# An antibody at the loops and strands of a UPF0231 protein

One phenylalanine, set in a loop of the UPF0231 protein in the hemN 3' region of Mannheimia haemolytica, drew side chains from both halves of an antibody Fv around it. Acidic and aromatic residues shared its loop, and the target's strands supplied a second surface for the antibody to rest on.

The target sequence: MEYQFTHSIHGVVAKCSMDHEAFARWLNAEITENPSQLAPIFAEIEKCRAAFPNHYECVFEGREYSLYFDYDEVMAKANNLDAAFDDEEMEEGFQFYNEESIAFCGLDDFEKFLKAYQHFVQTYH

The starting antibody: VH: QITLKESGPTLVKPTQTLTLTCTFSGFSLTELDVYDSWIRQPPGKALEWLASIIHPLLKEYNPSLKSRLTVTKDTSKNQVVLTMTNMDPVDTATYYCARRSKDGFEYWGQGTLVTVSS VL: DIQMTQSPSSLSTSVGDRVTITCRASQDIKKYLAWYQQKPGKAPKLLIYDASSLYSGVASRFSGSGSGTDFTFTISSLQPEDVATYFCQQKRTKPPTFGQGTKLEIK

Folding the sequences together gives this model.
Amino acid sequence: MEYQFTHSIHGVVAKCSMDHEAFARWLNAEITENPSQLAPIFAEIEKCRAAFPNHYECVFEGREYSLYFDYDEVMAKANNLDAAFDDEEMEEGFQFYNEESIAFCGLDDFEKFLKAYQHFVQTYH
Amino acid sequence: QITLKESGPTLVKPTQTLTLTCTFSGFSLTELDVYDSWIRQPPGKALEWLASIIHPLLKEYNPSLKSRLTVTKDTSKNQVVLTMTNMDPVDTATYYCARRSKDGFEYWGQGTLVTVSS
Amino acid sequence: DIQMTQSPSSLSTSVGDRVTITCRASQDIKKYLAWYQQKPGKAPKLLIYDASSLYSGVASRFSGSGSGTDFTFTISSLQPEDVATYFCQQKRTKPPTFGQGTKLEIK
């Protein structure tokens, strides 16, 4: 997973490349204005790691994106696909995603992503 | 060159748990625009969708059977596994694995008949 | 769940005849219907998607039409290899549901 952080007039902006763009979108939508949400996320990462290889499911529901943990995997998923599409009338049962609406990574890679964000914020506040 | 093959027991007793494995060849199991699925067909009856999976964190189940079903995916083995608990004689069917795209179920295995009998 | 009702349940006709099978959905499914062919002891084969679009590699004698709740599948000139059971399937909502099938035989 490749990522970068930059400053804007409204705070820090994350970008991810390739198949991980949804993690950047999740961070920008759910965390940059609510950084206190990182502490419970790190706590759940530790619980998930301690339970492995056993099942431990956790969900962080956001306004626009939600974060899902189980075993040693993490998923970021858009809560609603674009309302300009007729998805809810077309194929509501099966959603067909893209790199902007869904992404997956390992638990360790996700933790590194979050720690890199924290370091950037602390260094360039 | 995509092929799918179901494997597992052909005879199961009532109350037992059925485990079926679908082995894929000729493609990657990491695609995000397809669902790998299980569908059954009781003798002489309509096909019934059971479960679909993109990723271990993104699964869908038939609501009427959800409490009895678990689907998993192991990309390192090119396998999708269905587990169905508390089998009953009405669950006797041919079980298919299939790959669903937005067009429909494009690729199917040959099916495996599972008989649930004492 | 959306129920799919096919008509007729079975049909026996001659080589070269036009075959028509209908499928009715219990709710509006727009164009989101597929047709499958299933030969005895074999898995289904996708023929038609989105009511009228011919799947890649499928013979042009097969066609589909309809929208909403009423759909028609047609074989323009029946061939001996077309002996099979034909199913509709709605792809509008989860769970995807199938018609009970139409068994087609040749006299």

The structures and effects described here all came from computational prediction, and none was measured. Antibody residues are labelled heavy or light, and numbering runs sequentially along each chain rather than following an antibody scheme.

## The light chain at the target's loop

The first mutant carried light K30E, in CDR-L1, where the lysine had rested against target E89. It would seem that this substitution left predicted affinity far lower than in the starting design. The antibody could no longer be placed with confidence. A negative charge facing an acidic stretch of the target probably brought repulsion.

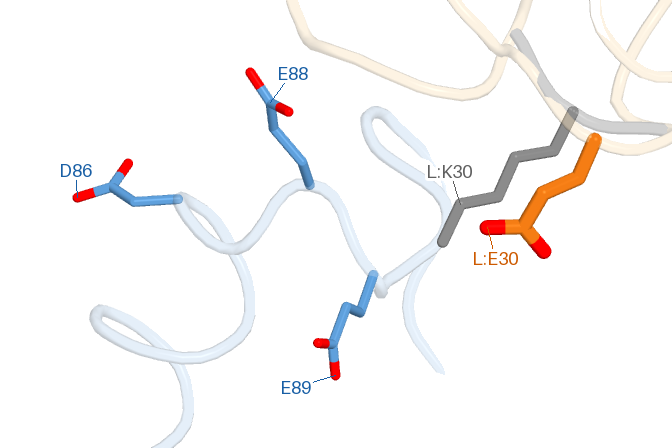
Light K30E near target D86, E88 and E89, with the old side chain in gray, the new one in orange and target residues in blue. Throughout, dashed lines are the polar contacts of just the one model drawn; only those that persist from model to model count as bonds in the text.

Light P96W exchanged a CDR-L3 proline that touched target F94, the loop's central phenylalanine, for tryptophan. The variant showed poorer predicted binding, and no reliable pose emerged. The space around that phenylalanine may have been too tight for a bulky double ring.

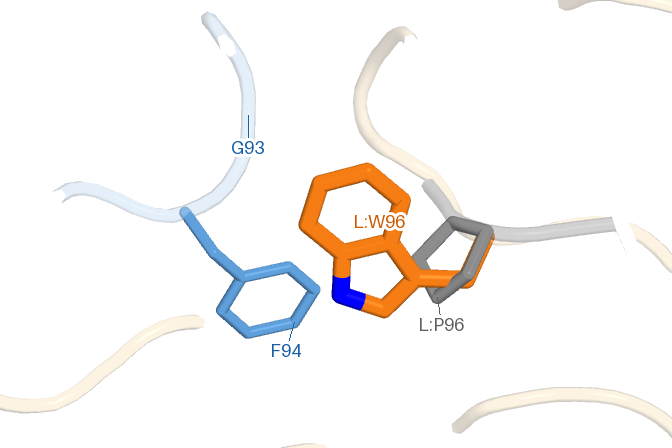
Light P96W, laid onto the earlier design's pose, with target G93 and F94.

## The heavy chain across the aromatic surface

Heavy S101G removed a small CDR-H3 side chain that only grazed target F96. Here's what it did to this binder: it lowered predicted affinity. The complex became uncertain, and so faint a contact hardly explained the loss. Glycine may have made the loop too flexible.

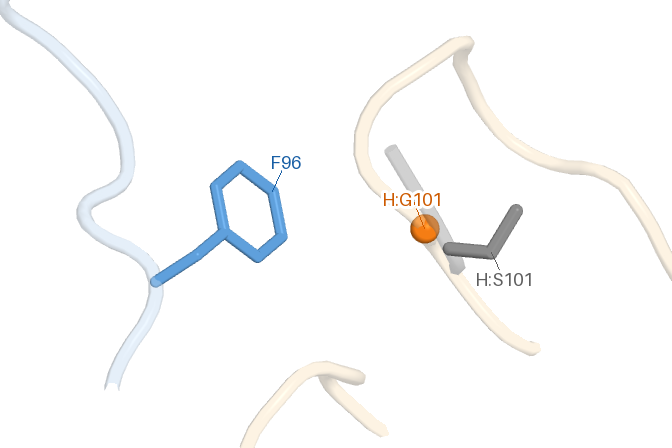
Heavy S101G beside target F96.

In CDR-H2, heavy H55G took away a histidine lying against target E73 and F104, both in strands. Predicted binding worsened sharply, with no dependable placement of the antibody. Histidine offers a flat ring with polar edges, which plausibly suited a spot between an aromatic residue and an acid. Glycine offers neither feature.

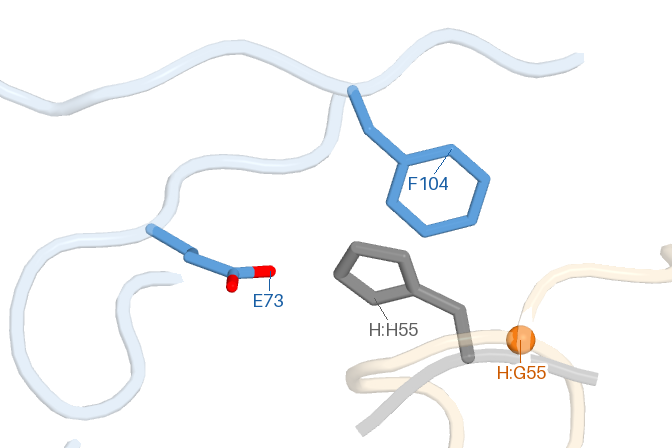
Heavy H55G with target E73 and F104.

Heavy L32W enlarged a CDR-H1 leucine that nestled against target I102 and F104. The substitution appeared to leave modelled affinity lower. No clear pose showed where the tryptophan went, but it may have been the wrong size or shape for this hydrophobic patch.

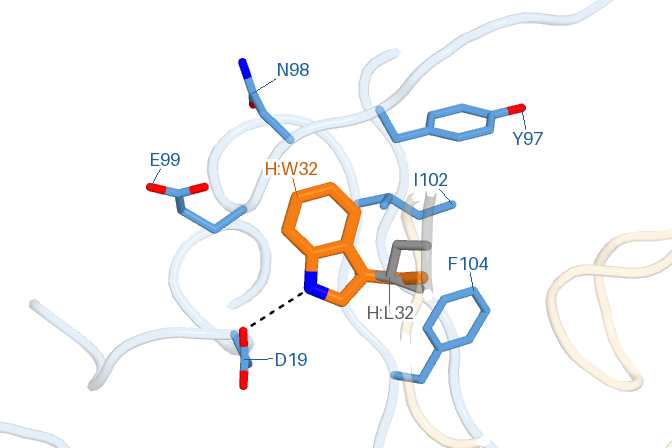
Heavy L32W among target residues including Y97, I102 and F104.

Heavy L32G instead stripped away the side chain that met target I102 and F104. This variant showed much poorer computed binding, and its position on the target was unresolved. Together, the two substitutions suggested that the patch needed hydrophobic cover of moderate size, with an absent side chain costing more than an oversized one.

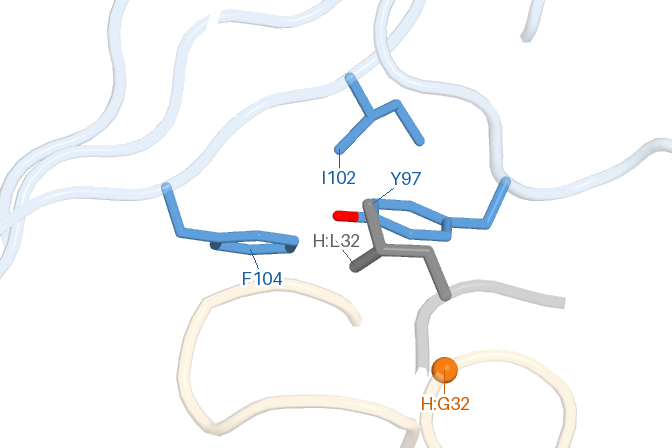
Heavy L32G with target Y97, I102 and F104.

Heavy Y35L replaced a CDR-H1 tyrosine that lay along target F94, Q95 and F96 and hydrogen-bonded to the Q95 backbone. Its effect on the binder was to lower predicted affinity. The mutant gave no trustworthy pose. Leucine is hydrophobic but lacks tyrosine's reach and hydroxyl, either of which could have mattered here.

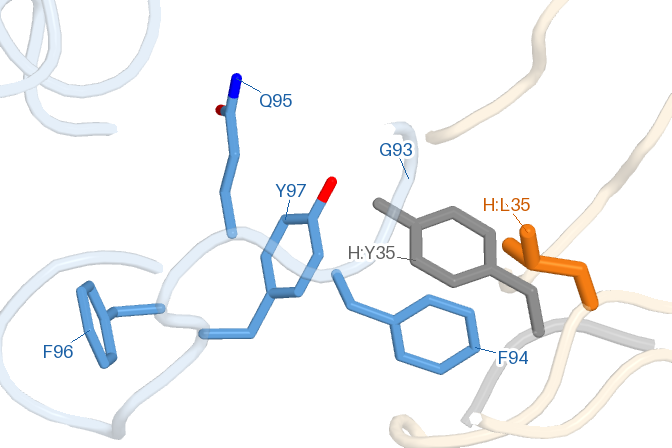
Heavy Y35L beside the target loop from G93 to Y97.

Heavy S101H put a ring in place of the serine that skimmed target F96. Modelled binding worsened greatly, and the antibody had no well-defined placement. Since glycine had also fared badly, this position seemed to prefer a side chain that was small but present, perhaps to maintain the shape of CDR-H3.

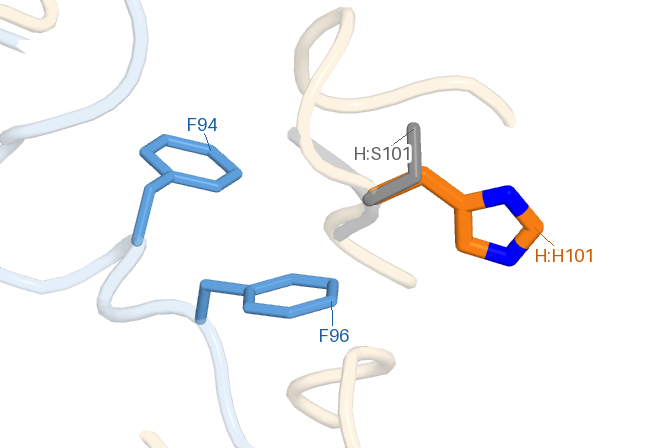
Heavy S101H with target F94 and F96.

Heavy D33Y, also made in the starting design, changed a CDR-H1 aspartate that scarcely reached target F96. It would seem that the substitution left predicted affinity higher. The tyrosine lay against target Y97, N98, E99 and I102, while heavy I54 gained contact with target F104. A broad ring probably filled unused space, and removing an acid near an acidic surface may also have helped. This mutant became the best design so far.

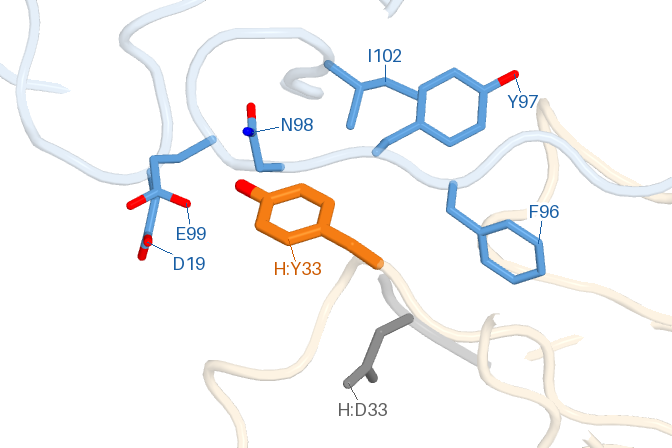
Heavy D33Y among target residues including Y97, N98, E99 and I102.

With heavy Y33 carried forward, heavy H55G again removed the histidine touching target E73 and F104. The variant showed far poorer predicted binding than the best design so far, once more without a credible pose. The added tyrosine evidently could not make up for the missing histidine.

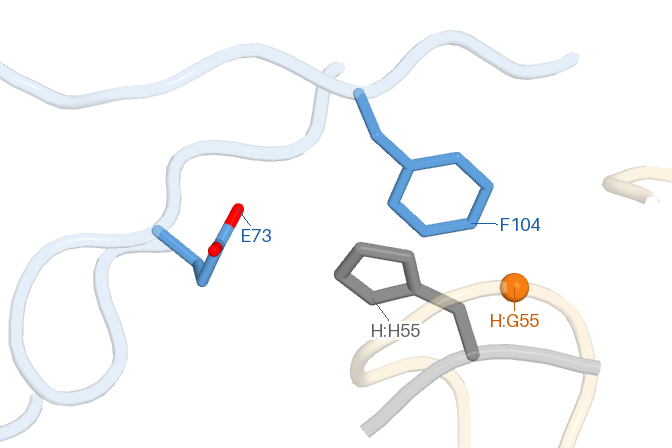
Heavy H55G in the design carrying heavy Y33, with target E73 and F104.

Heavy Y33L swapped the tyrosine spanning target Y97, N98, E99 and I102 for leucine. Here's what that did: it lowered computed affinity. Leucine kept most of those neighbours but lost target E99, and heavy Y35 and heavy R100 both lost contact with target F96. A new hydrogen bond from light R92 to the backbone of target E89 did not compensate. Tyrosine likely covered this surface better than either the shorter leucine or the original aspartate.

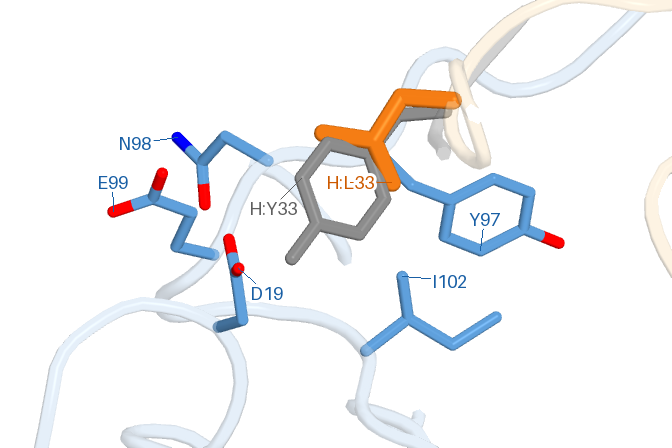
Heavy Y33L with target D19, Y97, N98, E99 and I102.

Heavy H55R placed a long, positively charged side chain where histidine had met target E73 and F104. Predicted binding worsened markedly, and the arrangement of the complex was uncertain. Although arginine can pair with glutamate, it did poorly here just as glycine had, suggesting that the fit of the compact ring mattered more than charge.

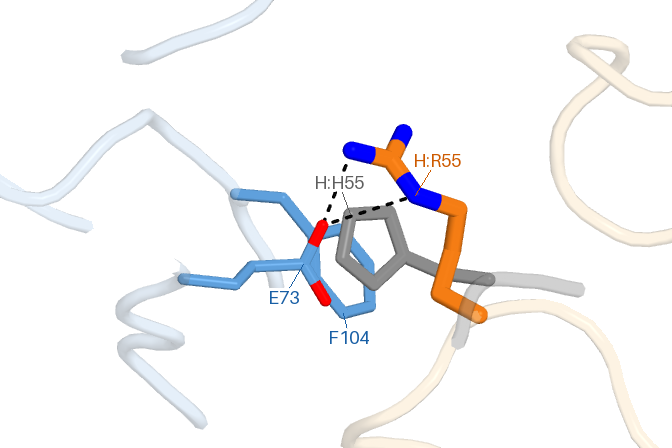
Heavy H55R beside target E73 and F104.

## Around target F94

Heavy R100M replaced a CDR-H3 arginine that formed a salt bridge with target E91 and touched target F94 and F96. The substitution seemed to leave predicted affinity higher. Methionine stayed against target F94 and gave up the salt bridge, while light T93 picked up a contact with target E92. An uncharged, flexible side chain may have suited the aromatic surroundings well enough to outweigh the lost ion pair. Heavy M100 joined heavy Y33 in the best design so far.

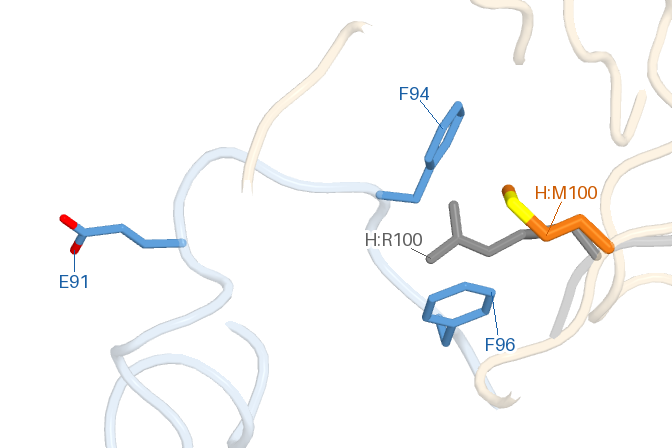
Heavy R100M with target E91, F94 and F96.

Heavy Y35I changed the tyrosine that ran along target F94, Q95 and F96 and bonded to the Q95 backbone. This variant showed much poorer modelled binding. Isoleucine still touched both phenylalanines but lost the contact and hydrogen bond with target Q95, and heavy I54 parted from target F104. Taken with the earlier leucine result, this implied that hydrophobic contact alone could not replace a ring carrying a hydroxyl out to the backbone.

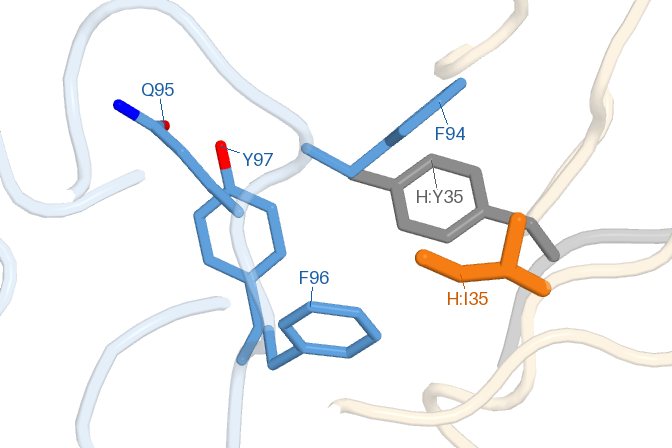
Heavy Y35I beside target F94, Q95, F96 and Y97.

## CDR-H2 at the acidic turn

Heavy P56K introduced lysine at a CDR-H2 proline that had no consistent contact with the target. Here's what it did to the binder: it raised predicted affinity. The lysine formed salt bridges with target D70 and D72, in a turn between strands, and leaned on target E73. Heavy L57 traded target F104 for F69, and heavy L58 reached target M75. Complementary charge was the likely benefit, though removing proline may also have let the loop adjust. This substitution was carried forward too.

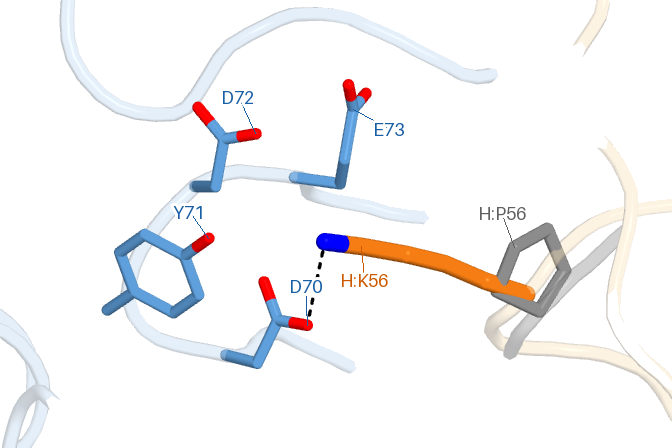
Heavy P56K with target D70, Y71, D72 and E73.

Next door, heavy L57I rearranged the branching of a leucine that contacted target F69, D70, E73, V74 and M75. Computed binding worsened steeply against the best design so far. Isoleucine touched target F104 instead of F69, and heavy H55 lost target E73. Heavy K56 paired with that glutamate but gave up its salt bridges to target D70 and D72. Branching closer to the backbone probably disturbed how the whole loop sat.

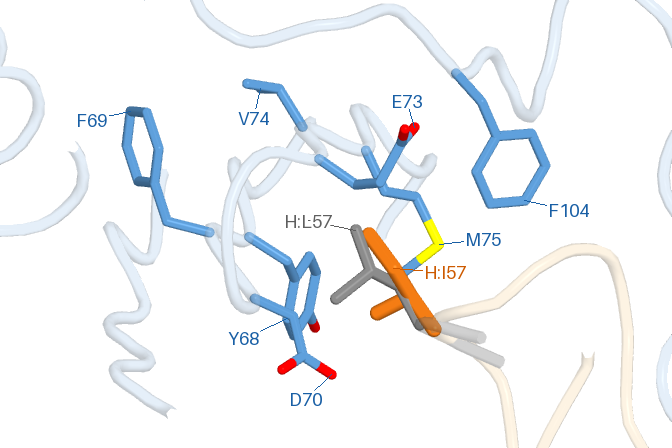
Heavy L57I among target residues including F69, D70, E73, V74, M75 and F104.

Heavy L57V shortened the same leucine, which lay against target F69, D70 and E73 through M75. It would seem that this left predicted affinity far lower. Valine reached only target D70 and M75. Heavy H55 again lost target E73 and heavy K56 lost both salt bridges, although heavy Y35 gained a contact with target Q95. Valine and isoleucine both branch at the first side-chain carbon, so their shared losses pointed to leucine's shape as a support for its neighbours.

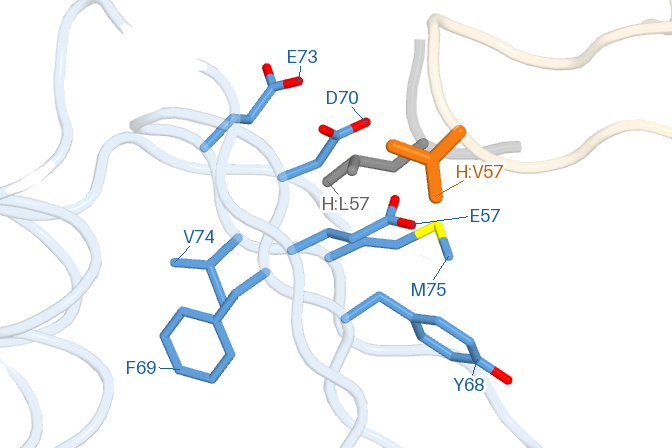
Heavy L57V among target residues including F69, D70, E73, V74 and M75.

## The whole interface

The best design overall combined heavy D33Y, heavy P56K and heavy R100M. It was predicted to bind far better than the start, and its interface was modelled with confidence.

Its sequence: VH: QITLKESGPTLVKPTQTLTLTCTFSGFSLTELYVYDSWIRQPPGKALEWLASIIHKLLKEYNPSLKSRLTVTKDTSKNQVVLTMTNMDPVDTATYYCARMSKDGFEYWGQGTLVTVSS VL: DIQMTQSPSSLSTSVGDRVTITCRASQDIKKYLAWYQQKPGKAPKLLIYDASSLYSGVASRFSGSGSGTDFTFTISSLQPEDVATYFCQQKRTKPPTFGQGTKLEIK

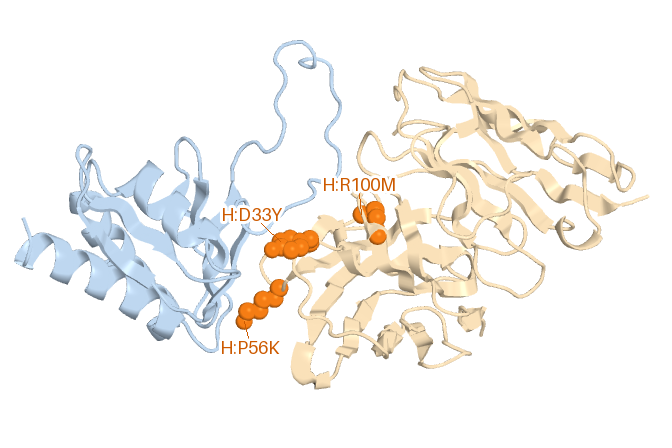
The final complex, with the target in pale blue, the antibody in pale orange and side chains that differ from the start as orange spheres.

On the target's aromatic loop, the predictions favored a close, largely hydrophobic fit around F94 and F96. That meant methionine over arginine at heavy 100, compact proline at light 96, and tyrosine at heavy 35 to reach the backbone of target Q95. Another tyrosine, at heavy 33, covered target Y97 through E99 and I102, and in the final model it hydrogen-bonded to the E99 backbone.

On the strands, they favored leucine at heavy 32 and histidine at heavy 55 against target F104, with leucine at heavy 57 along target E73 through M75. The acidic edges suited lysine, both at heavy 56 opposite target D70 and D72 and at light 30, although the latter had no steady contact in the final model.

The changes to avoid, by these predictions, were an acid at light 30, glycine at heavy 32, 55 or 101, and extra bulk at those positions or at light 96. Aliphatic replacements for either tyrosine were also disfavored, as were side chains branching next to the backbone at heavy 57.